The target is an SGNH/GDSL hydrolase family protein from Clostridiales bacterium, shown here as a sequence that may be one domain of the whole: MIKILFQGDSITDAGRDRQNPRHLGGEASYPLYAAEYVRRAFPDVEFDFLNLGIGGDELWQLEARWQRDCIDLSPDIVSVLIGINDTWHRVDQKREFVPDNEWGNMYACMLGEVKDKTDAKIIIIEEFLLYVPDKETAFRPDVNNKIGVTRAIARRFADAYVPADGLFAAASVKAPPTHWAADGVHPTPDGARLLGKAWAEAAAPIIKELIEKKAK
The binder is a nanobody, numbered like the target sequentially along the chain shown, and its starting sequence is: QVQLVESGGGSVQAGGSLRLSCAASGYTENTIFTAWFRQAPGKGDERVAVISARGRYTNYADSVKGRFTISQDNAKNTVYLQMNSLKPEDTALYYCASNDPSSSGFSYSNWGQGTQVTVSS

A model of the two together, with the target as the first chain:
Amino acid sequence: MIKILFQGDSITDAGRDRQNPRHLGGEASYPLYAAEYVRRAFPDVEFDFLNLGIGGDELWQLEARWQRDCIDLSPDIVSVLIGINDTWHRVDQKREFVPDNEWGNMYACMLGEVKDKTDAKIIIIEEFLLYVPDKETAFRPDVNNKIGVTRAIARRFADAYVPADGLFAAASVKAPPTHWAADGVHPTPDGARLLGKAWAEAAAPIIKELIEKKAK
Amino acid sequence: QVQLVESGGGSVQAGGSLRLSCAASGYTENTIFTAWFRQAPGKGDERVAVISARGRYTNYADSVKGRFTISQDNAKNTVYLQMNSLKPEDTALYYCASNDPSSSGFSYSNWGQGTQVTVSS
């Protein structure tokens, strides 16, 4: 059995039952579709998918619960998508953004803890923003900064990386940006399917390796 | 509902060391971060160091990196600032602050009164 944990904020929470970690979310849940694609690709493997996304979480809130909601669970794979609320809340509150090094150091400490205390493989999903005029102006500069930090963190810690901002930029050539996330942040069902498929493709080599390791 | 009391300030010559303590009391179980700030005469507040309640995350201002160390003893509800290689520019009122889970980001809801550090040349 392979245990896979999805972690993050409202984009991961996505209408899940917070009292049941195995409820992966509603029709706009990328964890739900990621699990669908993974099960179809590996039909003879037993998976335990957990979703512990919490709507509204910033990186520091995820860090605060990291022991209970990641380390203690000892998953085979942990997937992290976090950062947009660090941007959004500060735009709303007219406060300065967290400096890149400070935000990155916290993220690095969390992932270092995974490496130190568990055998989990790490998948990082990049922050993304679909074009919506007001959010493009207010959010995009800090989202770009955080994408840069997240890419550096991924080079140090990740076993796979989902370049979600680029993925949605490419998808936006084929359909309007709001088709993928109406408010620029929360995926539609089609946006969630696209992200879930990209996640499953990134995870597949890791899952294959884990299957071979557990067979020994 | 959290009360913070600083101690360990004083006068020291340049190159010397001091250790500051921030003792917390009240409902400390909800603390997420504790930070040390300083205010030099005629200057704004500067956060010099921060530590998470789990102790795993720390961060420092560039002006003190390599010289100051933040640490904690959760059994005593106390956060420390070890200050080494002190410079006259480190002269300031040093005070600690903490936040709770309802805070967004590094917003601090509890503040100590401070302890004076004076570094003579």
């Amino acid at each position: 059995m392979i245990k896979i944990l999805f972690q993050g904020d409202s984009i991961t929470d996505a209408g899940r039952d917070r009292q049941n970690p195995r409820h992966l979310g509603g029709e706009a849940s990328y964890p739900l579709y990621a699990a669908e694609y993974v099960r179809r690709a590996f039909p003879d493997v037993e998976f335990d998918f957990l979703n512990l996304g919490i709507g509204g979480d910033e990186l520091w809130q995820l860090e605060a619960r990291w022991q209970r909601d990641c380390i203690d669970l000892s998953p085979d794979i942990v997937s992290v998508l976090i950062g947009i609320n660090d941007t959004w809340h500060r735009v709303d509150q007219k406060r300065e953004f967290v400096p890149d090094n400070e935000w990155g150091n916290m993220y690095a400490c969390m992932l270092g803890e995974v490496k130190d205390k568990t055998d989990a493989k790490i998948i990082i999903i990049e922050e993304f923003l679909l074009y919506v005029p007001d959010k493009e102006t207010a959010f995009r500069p800090d989202v770009n900064n955080k994408i840069g930090v997240t890419r550096a963190i991924a080079r140090r810690f990740a076993d796979a990386y989902v370049p979600a901002d680029g993925l949605f930029a490419a998808a936006s050539v084929k359909a309007p940006p709001t088709h993928w996330a109406a408010d620029g942040v929360h995926p539609t069902p089609d946006g969630a399917r696209l992200l879930g498929k990209a996640w499953a493709e990134a995870a597949a080599p890791i899952i294959k390796e884990l299957i071979e390791k557990k067979a020994k | 509902q959290v009360q913070l009391v600083e101690s360990g300030g004083g006068s020291v010559q340049a190159g010397g060391s001091l250790r500051l303590s921030c003792a917390a009391s009240g409902y400390t179980e909800n603390t997420i971060f504790t930070a040390w700030f300083r205010q030099a005469p005629g200057k704004g507040d500067e956060r010099v160091a921060v530590i998470s309640a789990r102790g795993r995350y720390t961060n420092y201002a560039d002006s003190v990196k390599g010289r100051f160390t933040i640490s904690q003893d959760n059994a005593k509800n106390t956060v420390y600032l070890q200050m080494n290689s002190l410079k006259p520019e480190d002269t300031a009122l040093y005070y600690c602050a903490s936040n709770d889970p309802s805070s967004s980001g590094f917003s601090y809801s509890n503040w100590g009164q401070g302890t004076q550090v004076t570094v003579s040349s």
All structures and binding outcomes described here are computed predictions, not measurements.

The first mutant carries three substitutions, p.Ser52His and p.Tyr57Gly in CDR2 and p.Pro101Ser in CDR3. In the starting design, which is the current lead, Tyr57 hydrogen-bonds to the backbone of the target's Glu102 and packs against Asn105 and Met106. Ser52 only grazes Glu63, and Pro101 makes slight contact with Trp60 and Gln61. Together the substitutions are predicted to be detrimental to binding the target, relative to the current lead, which stays unchanged. The model finds no placement of the mutant it can trust, so no new contacts can be read. A likely contributor is glycine, which has no side chain to replace the tyrosine ring, but the three changes are not separated.

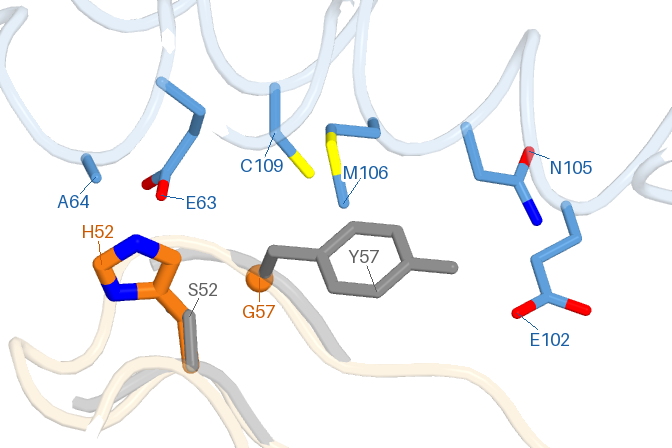
Close-up of p.Tyr57Gly and p.Ser52His, with the old side chains in gray, the new ones in orange and the target's Glu63, Ala64, Glu102, Asn105, Met106 and Cys109 in blue. These views use one predicted model apiece and draw its polar contacts as dashes; the text goes by what most predictions agree on, which may be fewer bonds.

The next mutant combines p.Arg54Thr in CDR2 with p.Ser104Ala and p.Ser107Asp in CDR3. Arg54 forms salt bridges with the target's Glu63 and Glu113 and also hydrogen-bonds to the backbone of Glu63. Ser104 hydrogen-bonds to Glu58 and Arg95, while Ser107 lies at the edge of Arg95. Predicted binding by this triple mutant trails that of the current lead, which is kept. Its position on the target is too uncertain to show what the new residues do. Threonine carries no charge, so the loss of both salt bridges is a plausible reason, though the serine changes may share in it.

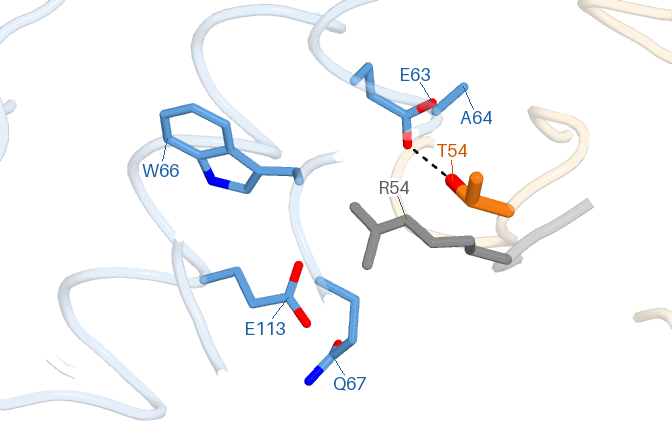
Close-up of p.Arg54Thr, with the target's Glu63, Ala64, Trp66, Gln67 and Glu113.

Two substitutions follow, p.Arg56Leu in CDR2 and p.Asp100Ile in CDR3. Arg56 packs against the target's Glu113 and forms a salt bridge with Asp116, but its positive charge also sits close to that of Lys117. Asp100 makes only marginal contact with Trp60. Owing to the pair, the predicted complex weakens, and the current lead stands. Again no dependable pose emerges. Leucine is nonpolar and can neither pair with nor hydrogen-bond to the acidic residues nearby, which may explain part of the loss; the share due to p.Asp100Ile is unknown.

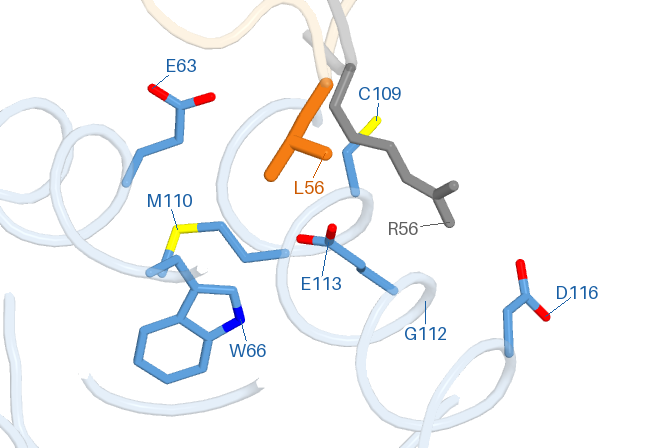
Close-up of p.Arg56Leu, with the target's Glu63, Trp66, Cys109, Met110, Gly112, Glu113 and Asp116.

The following mutant changes two CDR2 residues, p.Arg54Lys and p.Asn59Gln. Arg54 has the salt bridges and backbone hydrogen bond already described, and Asn59 packs against the target's Glu102. The combination is predicted to be detrimental to binding the target, relative to the current lead, and is not carried forward. The contacts of Lys54 and Gln59 cannot be assigned with confidence. Lysine keeps the positive charge, so charge alone does not seem to be enough at position 54, but the simultaneous change at 59 leaves the cause open.

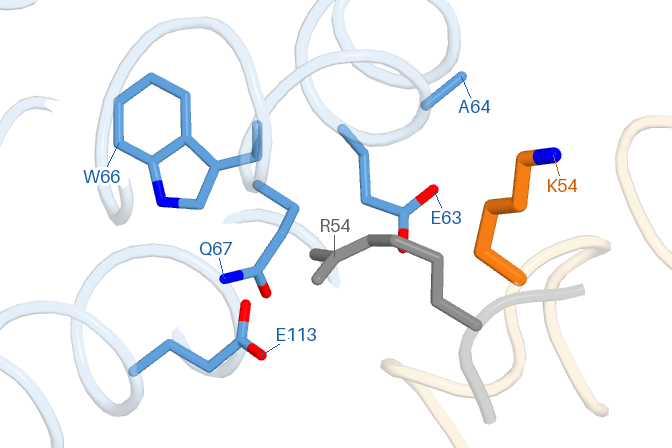
Close-up of p.Arg54Lys, with the target's Glu63, Ala64, Trp66, Gln67 and Glu113.

A single substitution in CDR1 comes next, p.Thr31Ile. Thr31 has no lasting contact with the target. Predicted binding by the p.Thr31Ile mutant surpasses that of the current lead, and it becomes the new lead. Ile31 does not make a lasting contact either, and Tyr57 loses its hydrogen bond to the backbone of Glu102 in this model. The contacts therefore do not explain the gain.

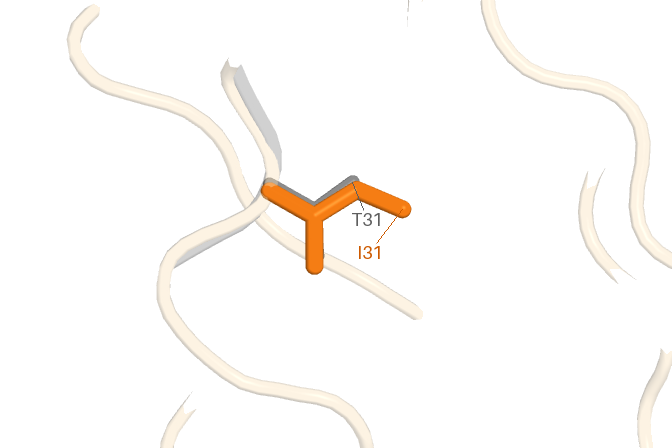
Close-up of p.Thr31Ile, where no target residue is close enough to be drawn.

On this lead, a triple mutant introduces p.Ser52Thr and p.Tyr57His in CDR2 and p.Gly105Glu in CDR3. Ser52 touches the target's Glu63 lightly, Tyr57 packs against Asn105 and Met106, and Gly105 lies near Glu58, Trp60 and Arg90. With these substitutions, the complex is predicted to stay about as strong as before, so the current lead is retained. The nanobody nevertheless adopts a different pose: Thr52 packs against Trp60 and Ala64, His57 against Trp60, and Glu105 forms a salt bridge with the target's Arg18. That new pairing of opposite charges may help offset the contacts given up.

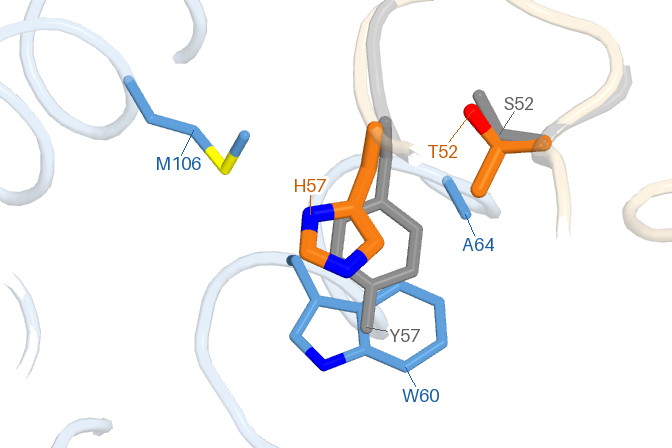
Close-up of p.Tyr57His and p.Ser52Thr, with the old binder laid onto the new pose and the target's Trp60, Ala64 and Met106.

The next mutant pairs p.Arg56Thr in CDR2 with p.Gly105Val in CDR3. Arg56 packs against the target's Glu113 and bridges to Asp116; Gly105 has only light contact with Glu58, Trp60 and Arg90. The pair is predicted to be beneficial for binding the target, relative to the current lead, and both substitutions are carried forward. Thr56 now hydrogen-bonds to Glu63, and Val105 packs against His89, Arg90 and Gln93. Phe106 gains packing on Trp60 but leaves Val98 and Met106, while Ile32 leaves Trp60. Valine offers nonpolar surface that glycine lacks, a plausible source of the gain, although the two changes are not tested apart.

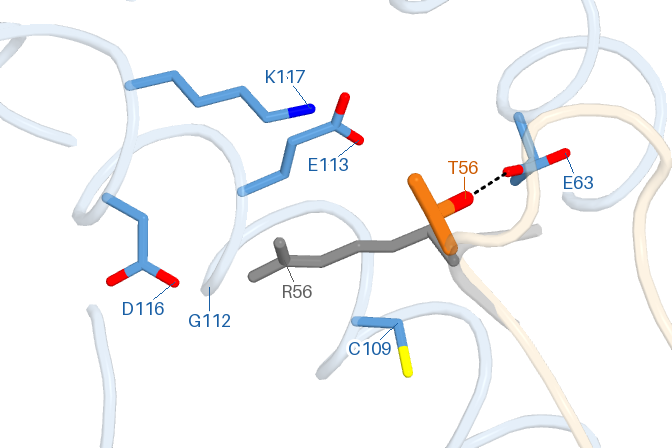
Close-up of p.Arg56Thr, with the target's Glu63, Cys109, Gly112, Glu113, Asp116 and Lys117.

Position 57 changes again in a double mutant, p.Tyr57Gly in CDR2 with p.Ser103Ala in CDR3. In the current lead, Tyr57 packs against the target's Asn105 and Met106 and hydrogen-bonds to the backbone of Glu102, whereas Ser103 just reaches Trp60 and Gln61. Predicted binding by this mutant trails that of the current lead by a wide margin, and the lead is kept. No reliable pose is available for the altered residues. The missing tyrosine side chain is the likelier cause, since Ser103 has little contact to lose.

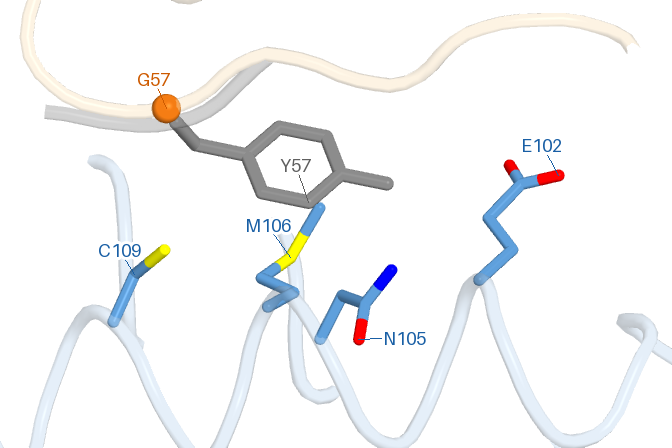
Close-up of p.Tyr57Gly, with the variant laid onto the earlier design's pose and the target's Glu102, Asn105, Met106 and Cys109.

The substitution p.Arg54Lys now stands alone. Arg54 still forms salt bridges with the target's Glu63 and Glu113 and hydrogen-bonds to the backbone of Glu63. Owing to p.Arg54Lys, the predicted complex weakens severely, and the current lead remains. The model does not settle on a trustworthy arrangement for Lys54. Here the effect belongs to one residue: arginine's larger, flat charged group can probably serve several partners at once, which lysine's single amine does less well.

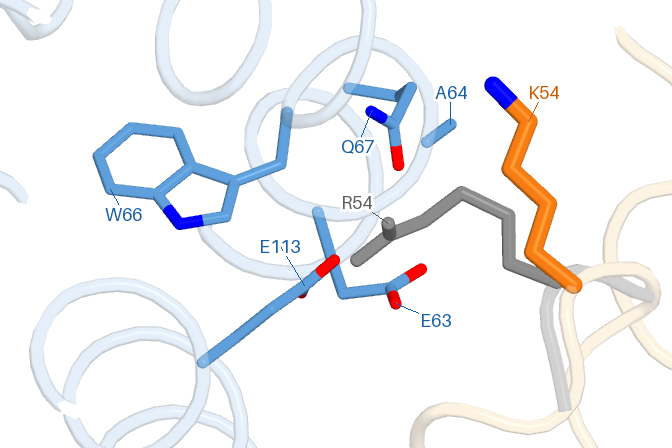
Close-up of p.Arg54Lys, with the variant laid onto the earlier design's pose and the target's Glu63, Ala64, Trp66, Gln67 and Glu113.

Another mutant joins p.Ile32Ala in CDR1 to p.Tyr57Asn in CDR2. Ile32 packs against the target's Ala64, and Tyr57 has the same contacts with Glu102, Asn105 and Met106 as before. The two substitutions together are predicted to be strongly detrimental to binding the target, relative to the current lead, which does not change. The resulting contacts are too uncertain to interpret. Shrinking two packing side chains at once may cost too much buried surface, but neither substitution can be blamed individually.

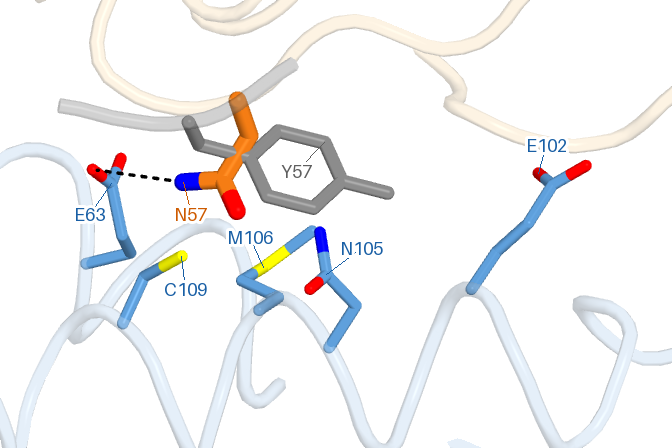
Close-up of p.Tyr57Asn, with the target's Glu63, Glu102, Asn105, Met106 and Cys109.

The substitution p.Ile32Ala returns with two CDR3 changes, p.Ser104Arg and p.Ser107Lys. Ile32 packs against the target's Ala64, Ser104 hydrogen-bonds to Gln93, and Ser107 skims Arg95. Predicted binding by this triple mutant surpasses that of the current lead, and all three substitutions are carried forward. Ala32 packs against Trp60, Arg104 lies loosely among Gly56, Glu58, Gln61 and His89, and Lys107 hydrogen-bonds to the backbone of Lys94. Asn59 gains a hydrogen bond to Glu102, and the backbone of Ser103 gains one to Gln61. These added polar contacts may account for the improvement, with credit shared among the three.

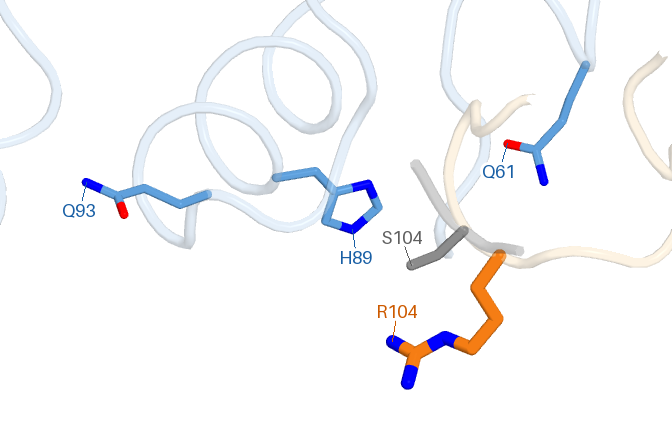
Close-up of p.Ser104Arg, with the target's Gln61, His89 and Gln93.

Three substitutions are then made together: p.Asn59Arg in CDR2, and p.Phe106Asn and p.Lys107Tyr in CDR3. Asn59 hydrogen-bonds to the target's Glu102, Phe106 packs against Trp60 and Glu96, and Lys107 hydrogen-bonds to the backbone of Lys94. Owing to this combination, the predicted complex weakens drastically, so the current lead stays in place. The mutant yields no pose firm enough to describe. Asparagine cannot supply the aromatic surface that phenylalanine sets against Trp60, one probable reason among three untested ones.

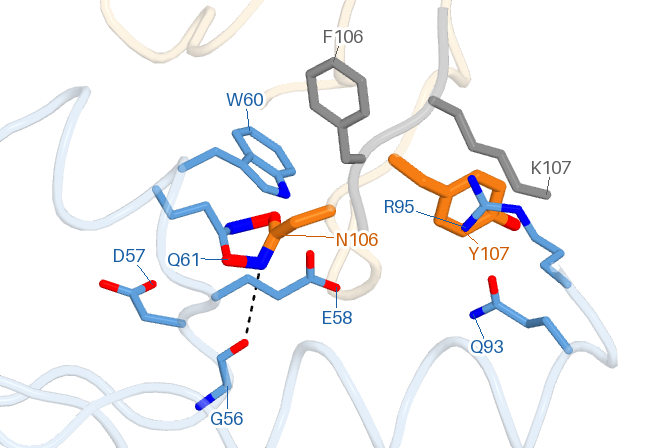
Close-up of p.Phe106Asn and p.Lys107Tyr, with the target's Gly56, Asp57, Glu58, Trp60, Gln61, Gln93 and Arg95.

The next mutant has p.Glu29Asp in CDR1 and p.Pro101Lys in CDR3. Glu29 has no lasting contact with the target, and Pro101 makes only a faint one with Trp60. The pair is predicted to be beneficial for binding the target, relative to the current lead, and becomes the new lead. Asp29 remains without a lasting contact, and Lys101 meets Trp60 as lightly as proline did. Nothing in these contacts accounts for the gain.

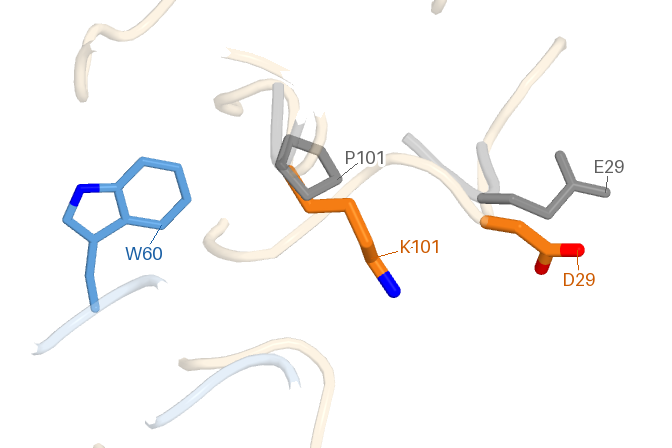
Close-up of p.Pro101Lys and p.Glu29Asp, with the target's Trp60.

Three CDR2 substitutions follow, p.Ser52Asn, p.Tyr57Asn and p.Thr58Tyr. Ser52 has slight contact with the target's Glu63, Tyr57 packs against Asn105 and Met106, and Thr58 has no lasting contact. Predicted binding by this mutant trails that of the current lead, which is retained. Asn52 gains a hydrogen bond to Glu63, Asn57 keeps only the packing on Met106, and Tyr58 comes just within reach of Asn105. Arg54 loses its hydrogen bond to the backbone of Glu63 and sits near the like-charged Lys117, while Thr56 loses its hydrogen bond to Glu63. These losses around Glu63 probably outweigh the one bond gained.

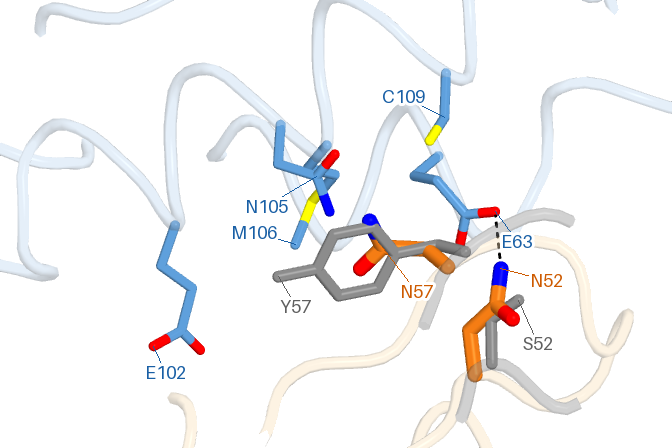
Close-up of p.Tyr57Asn and p.Ser52Asn, with the target's Glu63, Glu102, Asn105, Met106 and Cys109.

The last mutant keeps p.Ser52Asn and p.Tyr57Asn but leaves Thr58 in place. Ser52 and Tyr57 start from the contacts just described. With this pair, the complex is predicted to stay intact, about as strong as before, and the current lead is not replaced. Asn52 hydrogen-bonds to the target's Glu63 and packs against it, and Asn57 packs against Met106 and Cys109. Asn59 and the backbone of Thr58 each hydrogen-bond to Asn105. These polar contacts may compensate for the lost tyrosine ring. Since only residue 58 separates this mutant from the previous one, p.Thr58Tyr appears to be the harmful change there.

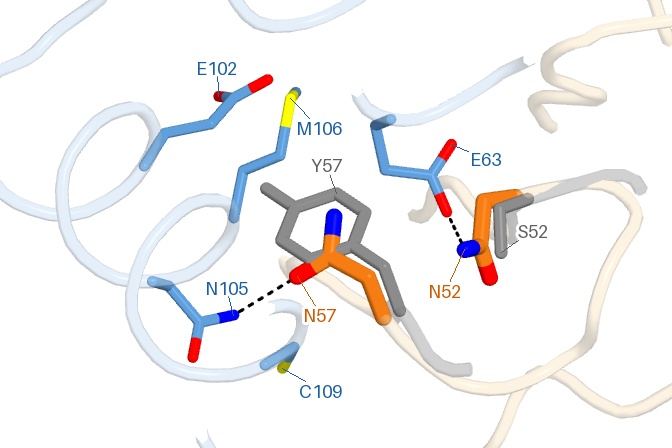
Close-up of p.Tyr57Asn and p.Ser52Asn without a change at Thr58, with the target's Glu63, Glu102, Asn105, Met106 and Cys109.

The overall best design is therefore the mutant that added p.Glu29Asp and p.Pro101Lys, and it is predicted to bind far better than the starting design: QVQLVESGGGSVQAGGSLRLSCAASGYTDNIAFTAWFRQAPGKGDERVAVISARGTYTNYADSVKGRFTISQDNAKNTVYLQMNSLKPEDTALYYCASNDKSSRVFKYSNWGQGTQVTVSS

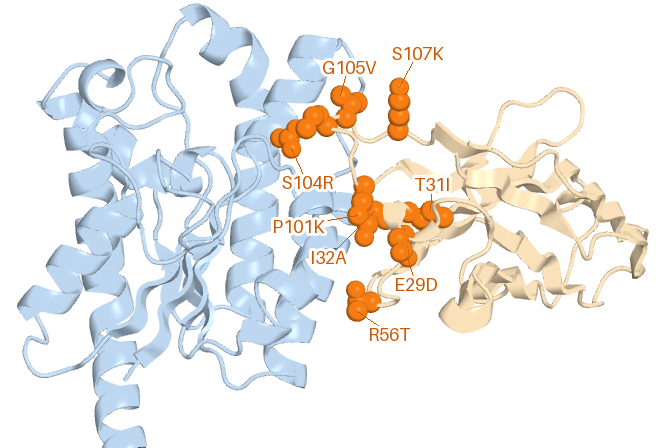
The whole final complex, with the target in pale blue, the binder in pale orange and the side chains that differ from the start as orange spheres.

Taken together, the predictions favor a nanobody that answers the target's acidic helices with well-placed positive charge and polar groups, and its Trp60 with nonpolar surface. The clearest requirement is arginine at position 54, facing Glu63 and Glu113; lysine alone is predicted to be far worse, and threonine also fails, though in company. Arg47, never varied, contributes a salt bridge with Glu102. At position 56, a small side chain able to hydrogen-bond, such as threonine, looks suitable, whereas leucine appears in a weaker combination. Position 57 favors a side chain that can pack near Met106: tyrosine serves well, and asparagine or histidine can be tolerated in some combinations, but both mutants with glycine are predicted to be worse. Thr58 is best not enlarged to tyrosine.

In CDR3, Phe106 supplies aromatic packing on Trp60 and is best kept, although its replacement is tested only alongside other changes. Valine at 105, arginine at 104 and lysine at 107 all belong to improved combinations, as does alanine at 32 in CDR1, so their separate worth remains open. The gains that accompany isoleucine at 31, and aspartate at 29 with lysine at 101, have no explanation in the contacts and are weaker guides for new designs.